Designing a minibinder against an archaeal RelE/ParE toxin

The target is a RelE/ParE family toxin from a type II toxin-antitoxin system of a Thermoproteota archaeon, possibly one domain of the full protein.

Target sequence: MNERPKFKLFATESFLKDLERVPKEVKRRIKQRIQEIREDPFREERVREYKNVFKTRIGDYRLAYRVEEDSIILIIVEKRGKIYEELKRRLKGH

Starting binder, 78 residues: MEIIVPNFEIYVDEINGEYYLTLIDRKTGNELRFKYQGDVDKAKEKVKIFLEEQGDIELINPILTAVEFVLEDVLEQQ

The predicted pose of the binder on its target:
């Protein structure tokens, strides 16, 4: 039997800058959610404006990512209400 | 947990109950690997020195953030 290949996890520089501003307790919850996402990245809510982009909520924060082949690309983690404006900016041109 | 940041692969693995942090420069193959004993600040300092030695000054803060993120709760998970 073949084991399922695990999705490779990429983080953009912009995502890491977002993460710097996140409280430590929330960072821990984000990490746990990312581990769950890695097991099944298609379970979360789609962002229909973009191909294979998904979002999920972690407290007052939202995490957005894209799935490509065998990779998960972490794009944004910010407070609710800002994510769509930033997502549009970061994904402009693709 | 392993994470790829522009030019670096960063991960923690466990071997016989001991944890190791590894950073690999994806372009050169240069590697930093050391035993993580639960002191995040010491680990970040080793990574910072490694990056400075390679001249990767612009990447220090993003990569240290990723290192801290990867190390979050590592020793609490047995």
């Amino acid at each position: 039997m073949n084991e399922r290949p695990k999705f490779k996890l990429f983080a953009t520089e912009s995502f890491l800058k977002d993460l710097e501003r996140v409280p430590k307790e929330v960072k821990r919850r984000i990490k746990q959610r990312i581990q769950e996402i890695r097991e099944d990245p298609f379970r979360e809510e789609r962002v229909r404006e973009y191909k294979n982009v998904f979002k999920t909520r972690i407290g007052d924060y939202r995490l957005a990512y894209r799935v490509e082949e065998d990779s998960i690309i972490l794009i944004i983690v910010e407070k609710r209400g800002k994510i769509y404006e930033e997502l549009k900016r970061r994904l402009k041109g693709h | 947990m392993e994470i790829i940041v522009p030019n670096f692969e960063i991960y923690v693995d466990e071997i016989n109950g001991e944890y190791y942090l590894t950073l690999i420069d994806r372009k050169t193959g240069n590697e930093l690997r050391f035993k993580y004993q639960g002191d995040v600040d010491k680990a970040k300092e080793k990574v910072k020195i490694f990056l400075e030695e390679q001249g990767d000054i612009e990447l220090i803060n993003p990569i240290l953030t990723a290192v801290e993120f990867v190390l979050e709760d590592v020793l609490e998970q047995q």

The site combines a target strand, K8 to A11, with a helical face where hydrophobic L16, L19, I30 and I34 lie among charged residues. The binder meets it with its first strand, its second helix and the following loop. Every structure and outcome here comes from prediction, and none from experiment.

Each step edits the baseline, the best design so far. Edits always name binder residues.

1. Q: In the binder's second helix, N61 grazes target E20 and P62 rests on target E13. What do N61P and P62L do? A: Predicted binding is improved, and both edits enter the baseline. P61 still only grazes E20, while L62 keeps E13 and reaches target L16. Added hydrophobic packing may explain the gain, though neither edit is tested alone.

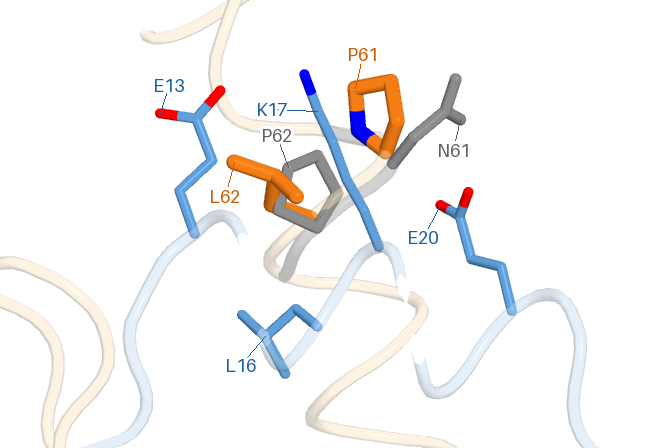
P62L and N61P near target E13, L16, K17 and E20, with old side chains gray, new ones orange and target residues blue. Dashes in these pictures mark polar contacts in a single prediction; some don't hold up in repeat predictions, and the text doesn't count them.

2. Q: On the binder's first strand, M1 packs against target L9 and K31, and V5 against target L16. How do M1L and V5P fare? A: The design ranks much lower. Neither new residue holds a steady contact, and binder I3 loses target L9. Proline may distort the strand, or leucine may lack methionine's reach.

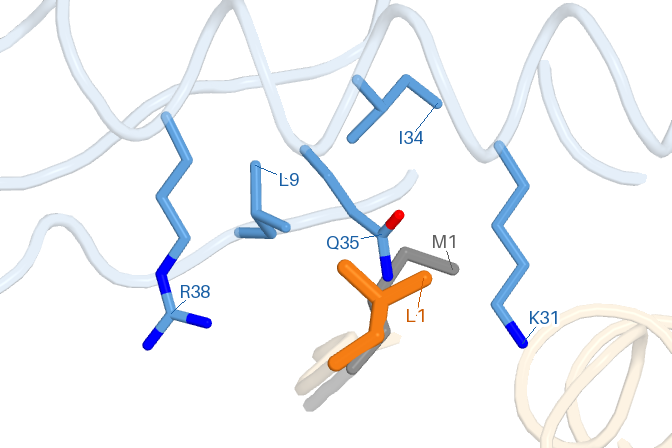
M1L near target L9, K31, I34, Q35 and R38.

3. Q: Binder L62 touches target E13 and L16. Loop residue E72 touches target K24, forms a salt bridge with R28 and makes a backbone hydrogen bond to K31. What follows from L62Y with E72W? A: A much weaker binder is expected. Y62 trades L16 for a hydrogen bond to target K17. W72 lies against target K24, K27 and R28 but loses the salt bridge and hydrogen bond, a plausible cost on this positive patch.

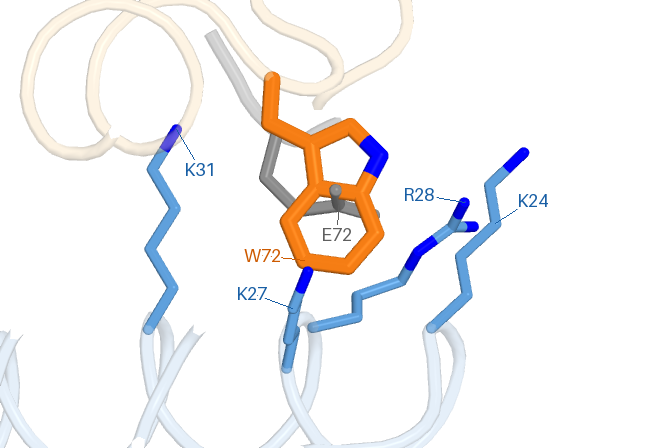
E72W near target K24, K27, R28 and K31.

4. Q: Binder P61 barely reaches target E20, and L62 sits on target E13 and L16. What about P61M with L62E? A: Predicted binding is essentially unchanged, so the baseline stays. M61 remains peripheral. E62 comes close to the like charges of E13 and E20 but packs against L16 and target K17, which may compensate.

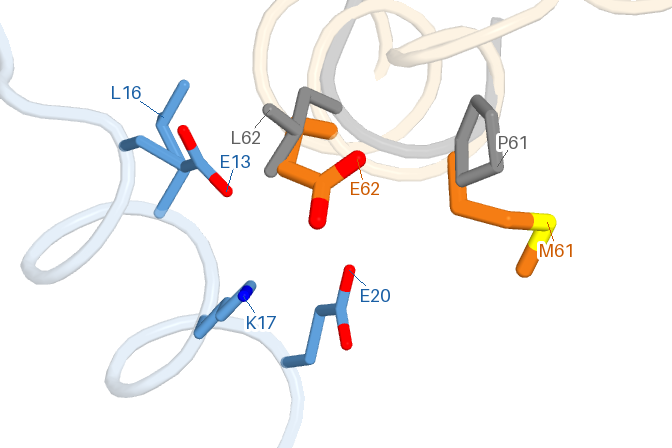
L62E and P61M near target E13, L16, K17 and E20.

5. Q: In the binder's end loop, V74 brushes target K31 and Q77 has no steady partner. Do V74R and Q77Y matter? A: The pair is predicted to be harmful. Neither new side chain settles on the target, so the contacts do not explain the loss.

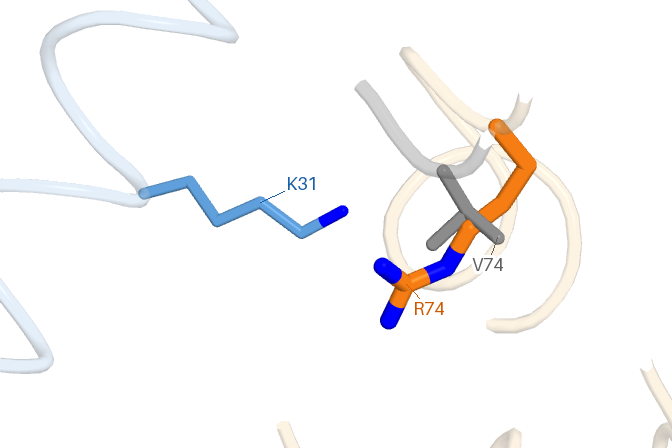
V74R near target K31.

6. Q: Binder M1 lies against target L9 and K31. What does M1D do? A: It ranks lower. D1 hydrogen-bonds to target Q35 but gives up both packing partners, and binder E2 loses its salt bridge to target R38. A short, charged side chain probably cannot replace methionine's nonpolar surface.

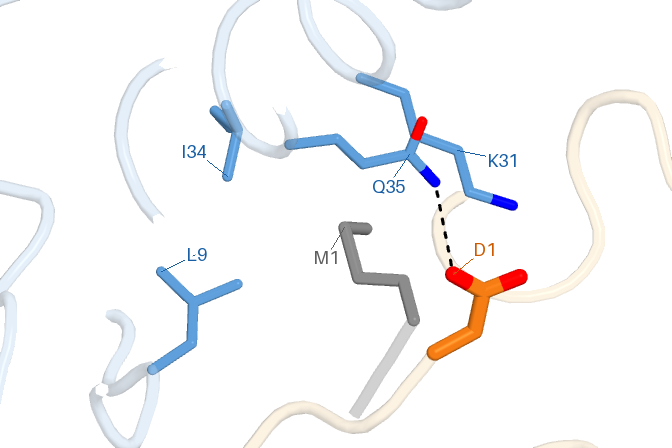
M1D near target L9, K31, I34 and Q35.

7. Q: Binder E2 forms a salt bridge with target R38, and D73 forms one with target R28. How does E2A with D73E compare? A: Predicted binding is reduced. A2 hardly touches the target, while E73 leaves R28 for target K31 and Q35. Binder E72 also loses its packing on R28 and its bond to K31, suggesting that even a conservative edit can unsettle this loop.

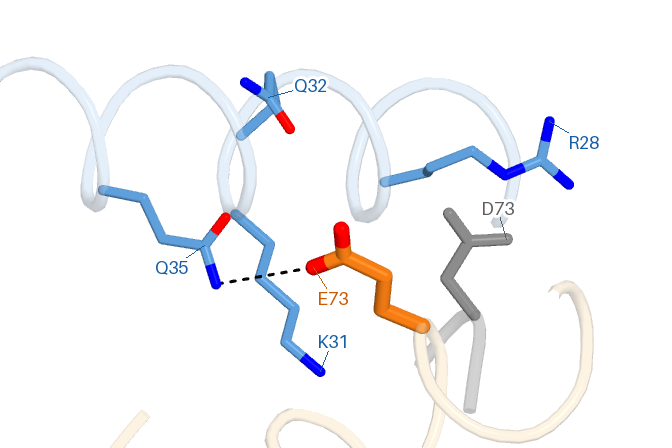
D73E near target R28, K31, Q32 and Q35.

8. Q: Binder E72 engages target K24, R28 and K31. What happens with E72K? A: The edit is predicted to be very harmful, and the binder can no longer be placed with confidence. The likely cause is repulsion between lysine and the surrounding positive charges.

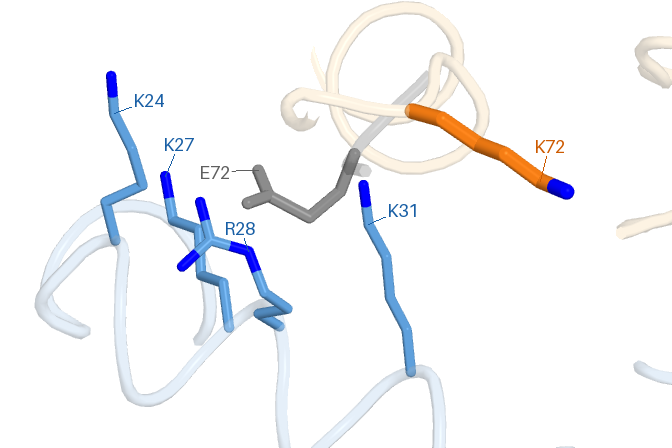
E72K near target K24, K27, R28 and K31.

9. Q: Binder D73 pairs with target R28, while Q78 has no lasting contact. What comes of D73F and Q78F? A: The variant ranks far lower, and its pose shifts. F78 finds no partner. F73 leaves R28 for target L9, K31, I34 and Q35, while binder M1 loses K31 and I3 loses L9. The new ring may compete with the binder's own strand for that surface.

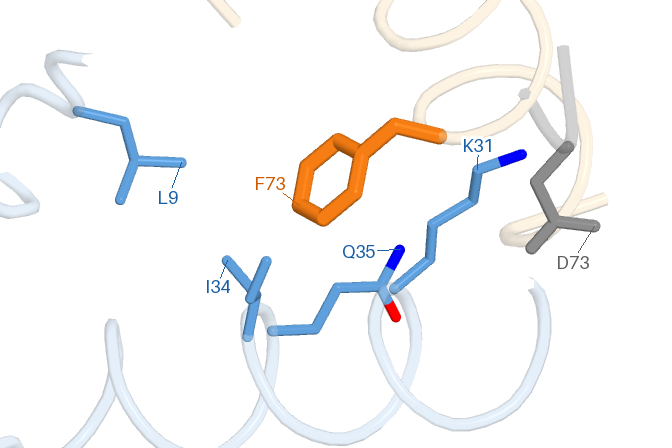
D73F near target L9, K31, I34 and Q35, with the old binder laid onto the new pose.

10. Q: Binder L62 covers target E13 and L16, and E72 contacts target K24, R28 and K31. What is the effect of L62W with E72N? A: This design is expected to be a weaker binder. W62 keeps leucine's partners. N72 still touches R28 and bonds to K31 but loses K24 and the salt bridge, making the missing negative charge the likelier cause.

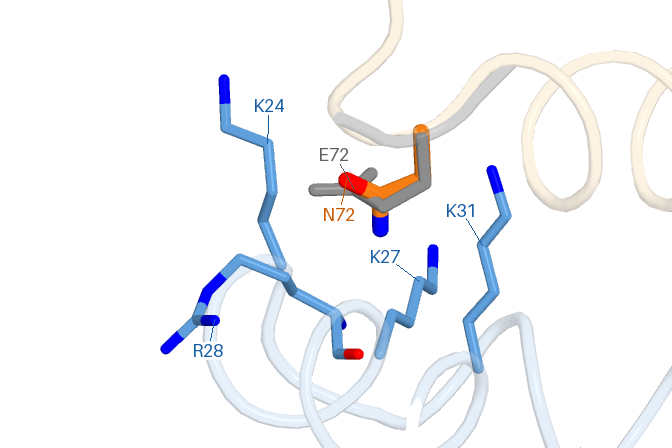
E72N near target K24, K27, R28 and K31.

11. Q: A66, in the binder's second helix, packs against target L16. What does A66R do? A: Predicted binding is greatly reduced, and no reliable pose emerges. A long, charged side chain probably cannot fit where alanine meets this hydrophobic surface.

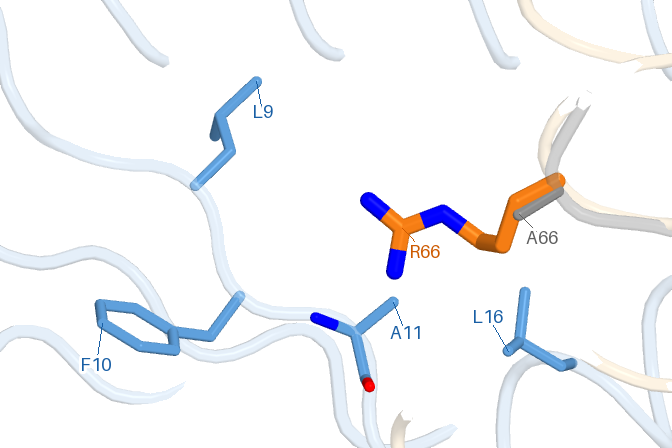
A66R near target L9, F10, A11 and L16, with the variant laid onto the earlier pose.

12. Q: Binder E68, on the same helix, only skims target K27. How does E68D fare? A: It is predicted to be harmless but offers no gain, so it is not kept. D68 makes no steady contact, suggesting that the touch on K27 contributes little.

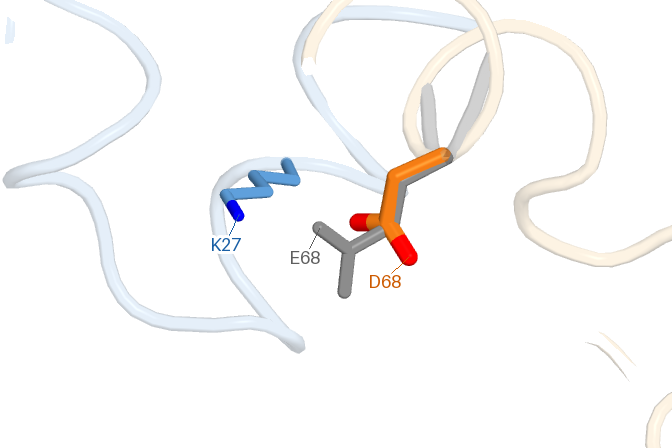
E68D near target K27.

13. Q: Binder F69 sits among target L19, K27, I30, K31 and I34. What follows from F69R? A: The design ranks much lower, with its placement left uncertain. Arginine would bring a positive charge into a hydrophobic pocket edged by lysines, which probably suits an aromatic ring far better.

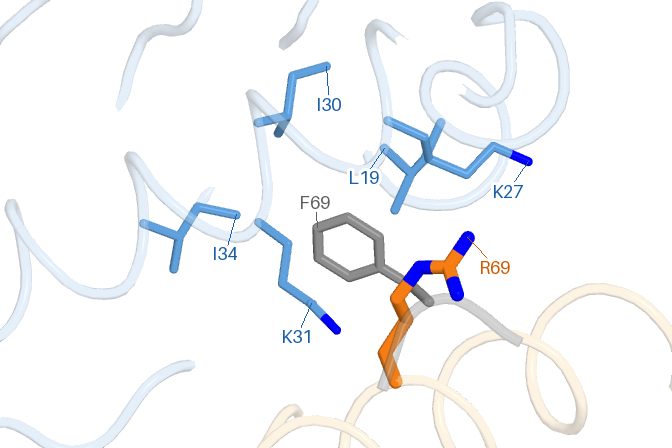
F69R near target L19, K27, I30, K31 and I34.

14. Q: Binder V5 touches target L16, and the backbone of V70 hydrogen-bonds to target K31. What about V5L with V70D? A: Predicted binding is reduced. L5 adds target A11 and D70 keeps the bond, but binder I3 loses target L9 and T65 loses L16. Leucine may crowd its neighbours, or aspartate may destabilize the helix.

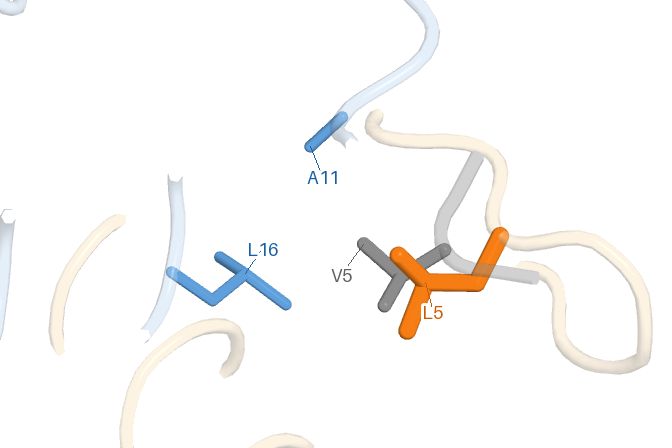
V5L near target A11 and L16.

15. Q: Binder A66 meets target L16, and F69 fills the pocket around target L19, I30 and I34. How do A66I and F69M compare? A: A far weaker binder is expected, and the model finds no trustworthy pose. Both residues remain hydrophobic, so shape probably matters: isoleucine may be too bulky, or methionine a poor substitute for the ring.

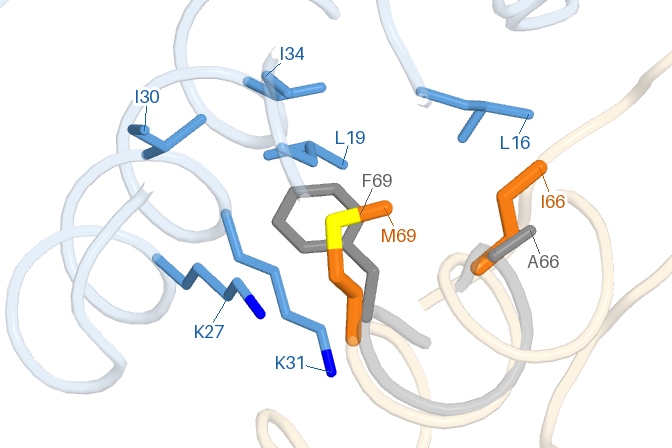
F69M and A66I near target L16, L19, I30 and I34, with the variant laid onto the earlier pose.

16. Q: Binder L62 rests on target E13 and L16. What does L62I change? A: It ranks about level, and leucine stays. I62 exchanges E13 for target K17 while holding L16, which may be the contact that matters. Binder E2 loses its salt bridge to target R38 at no evident cost.

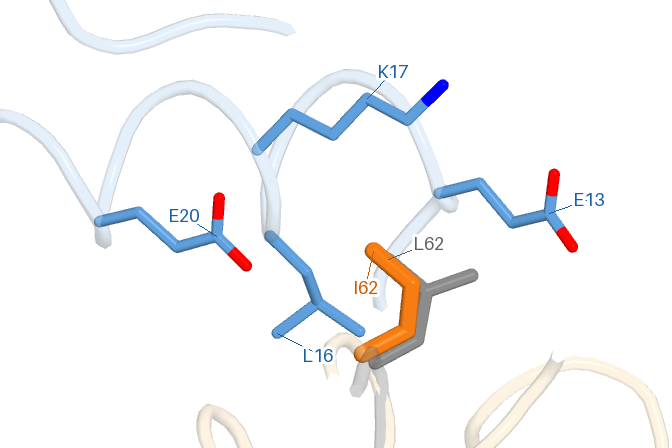
L62I near target E13, L16, K17 and E20.

17. Q: Binder M1 contacts target L9 and K31. What is the result of M1Y? A: The edit is predicted to be very harmful. Y1 keeps both partners and adds target Q35, while binder I4 loses target K8. The contacts hardly account for so large a drop, though a rigid ring may fit less well than flexible methionine.

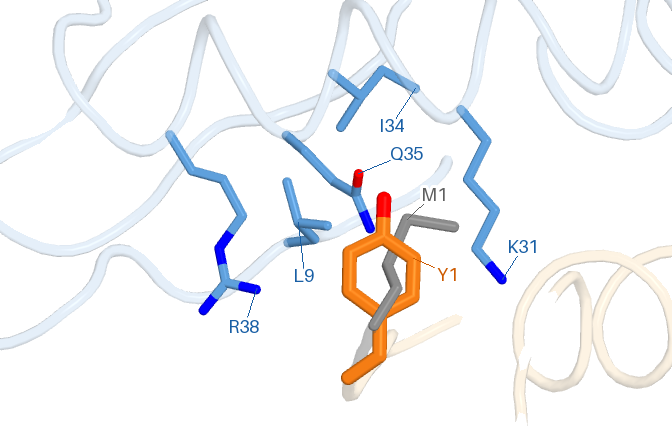
M1Y near target L9, K31, I34, Q35 and R38.

18. Q: Binder E2 pairs with target R38, and L71, in the second helix, just reaches target K31. What happens with E2R and L71D? A: The variant ranks far lower and has no dependable pose. R2 could repel R38, and D71 could weaken the binder's own fold, but the two effects cannot be separated.

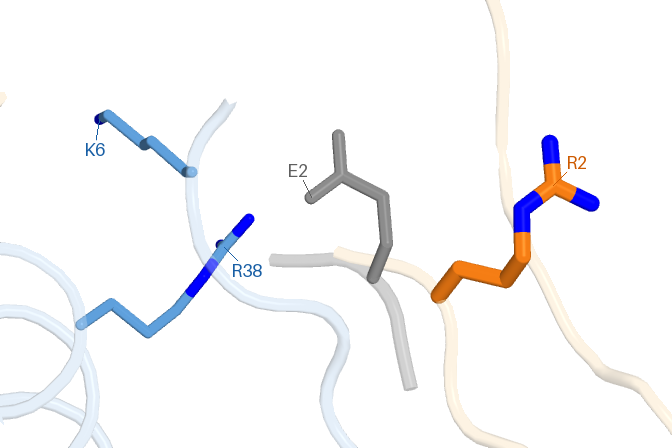
E2R near target K6 and R38.

19. Q: Binder I4 packs against target K8 and F10, and its backbone hydrogen-bonds to the backbone of target L9 and A11. What does I4Y do? A: It is expected to give a much stronger binder, and it joins the baseline. Y4 keeps all those partners, binder P6 gains target E13, and the E2 salt bridge disappears. The ring probably covers F10 and the nonpolar stem of K8 more fully than isoleucine.

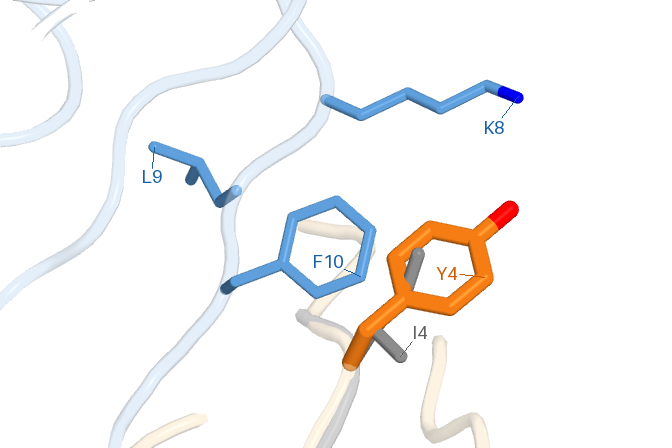
I4Y near target K8, L9 and F10.

The best design carries I4Y, N61P and P62L. It ranks far above the start, and its interface is predicted with confidence.

Final sequence: MEIYVPNFEIYVDEINGEYYLTLIDRKTGNELRFKYQGDVDKAKEKVKIFLEEQGDIELIPLILTAVEFVLEDVLEQQ

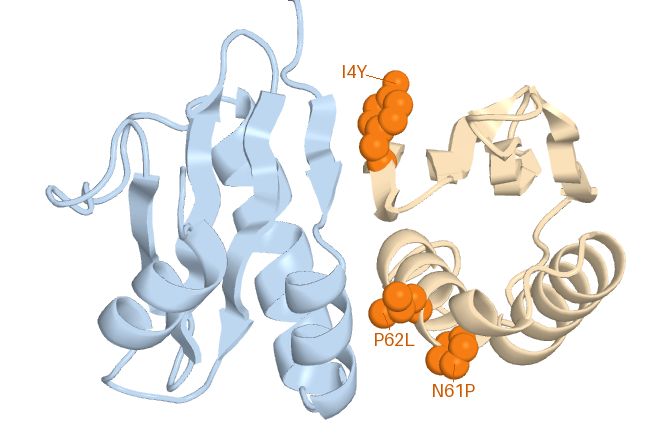
The final complex, with the target pale blue, the binder pale orange and side chains that differ from the start as orange spheres.

What does this target want? The predictions favor a binder strand that pairs with the backbone of target L9 and A11, with tyrosine at position 4 over target K8 and F10. Binder I3 and V5 supply the neighbouring hydrophobic packing, and methionine is preferred to aspartate or tyrosine at position 1.

On the binder's helix, the predictions favor small A66 against target L16 and aromatic F69 among target L19, I30 and I34. Position 62 is more tolerant, with leucine or isoleucine reaching L16 about equally well. In the loop, they favor a negative charge at position 72, facing target K24, R28 and K31, and probably a short aspartate at 73. The salt bridge from binder E2 to target R38 appears dispensable.

The clearest things to avoid are arginine at 66 or 69 and lysine at 72. Proline in place of V5 and aromatic rings at 72 or 73 also look unfavorable, although each is tested only alongside another edit.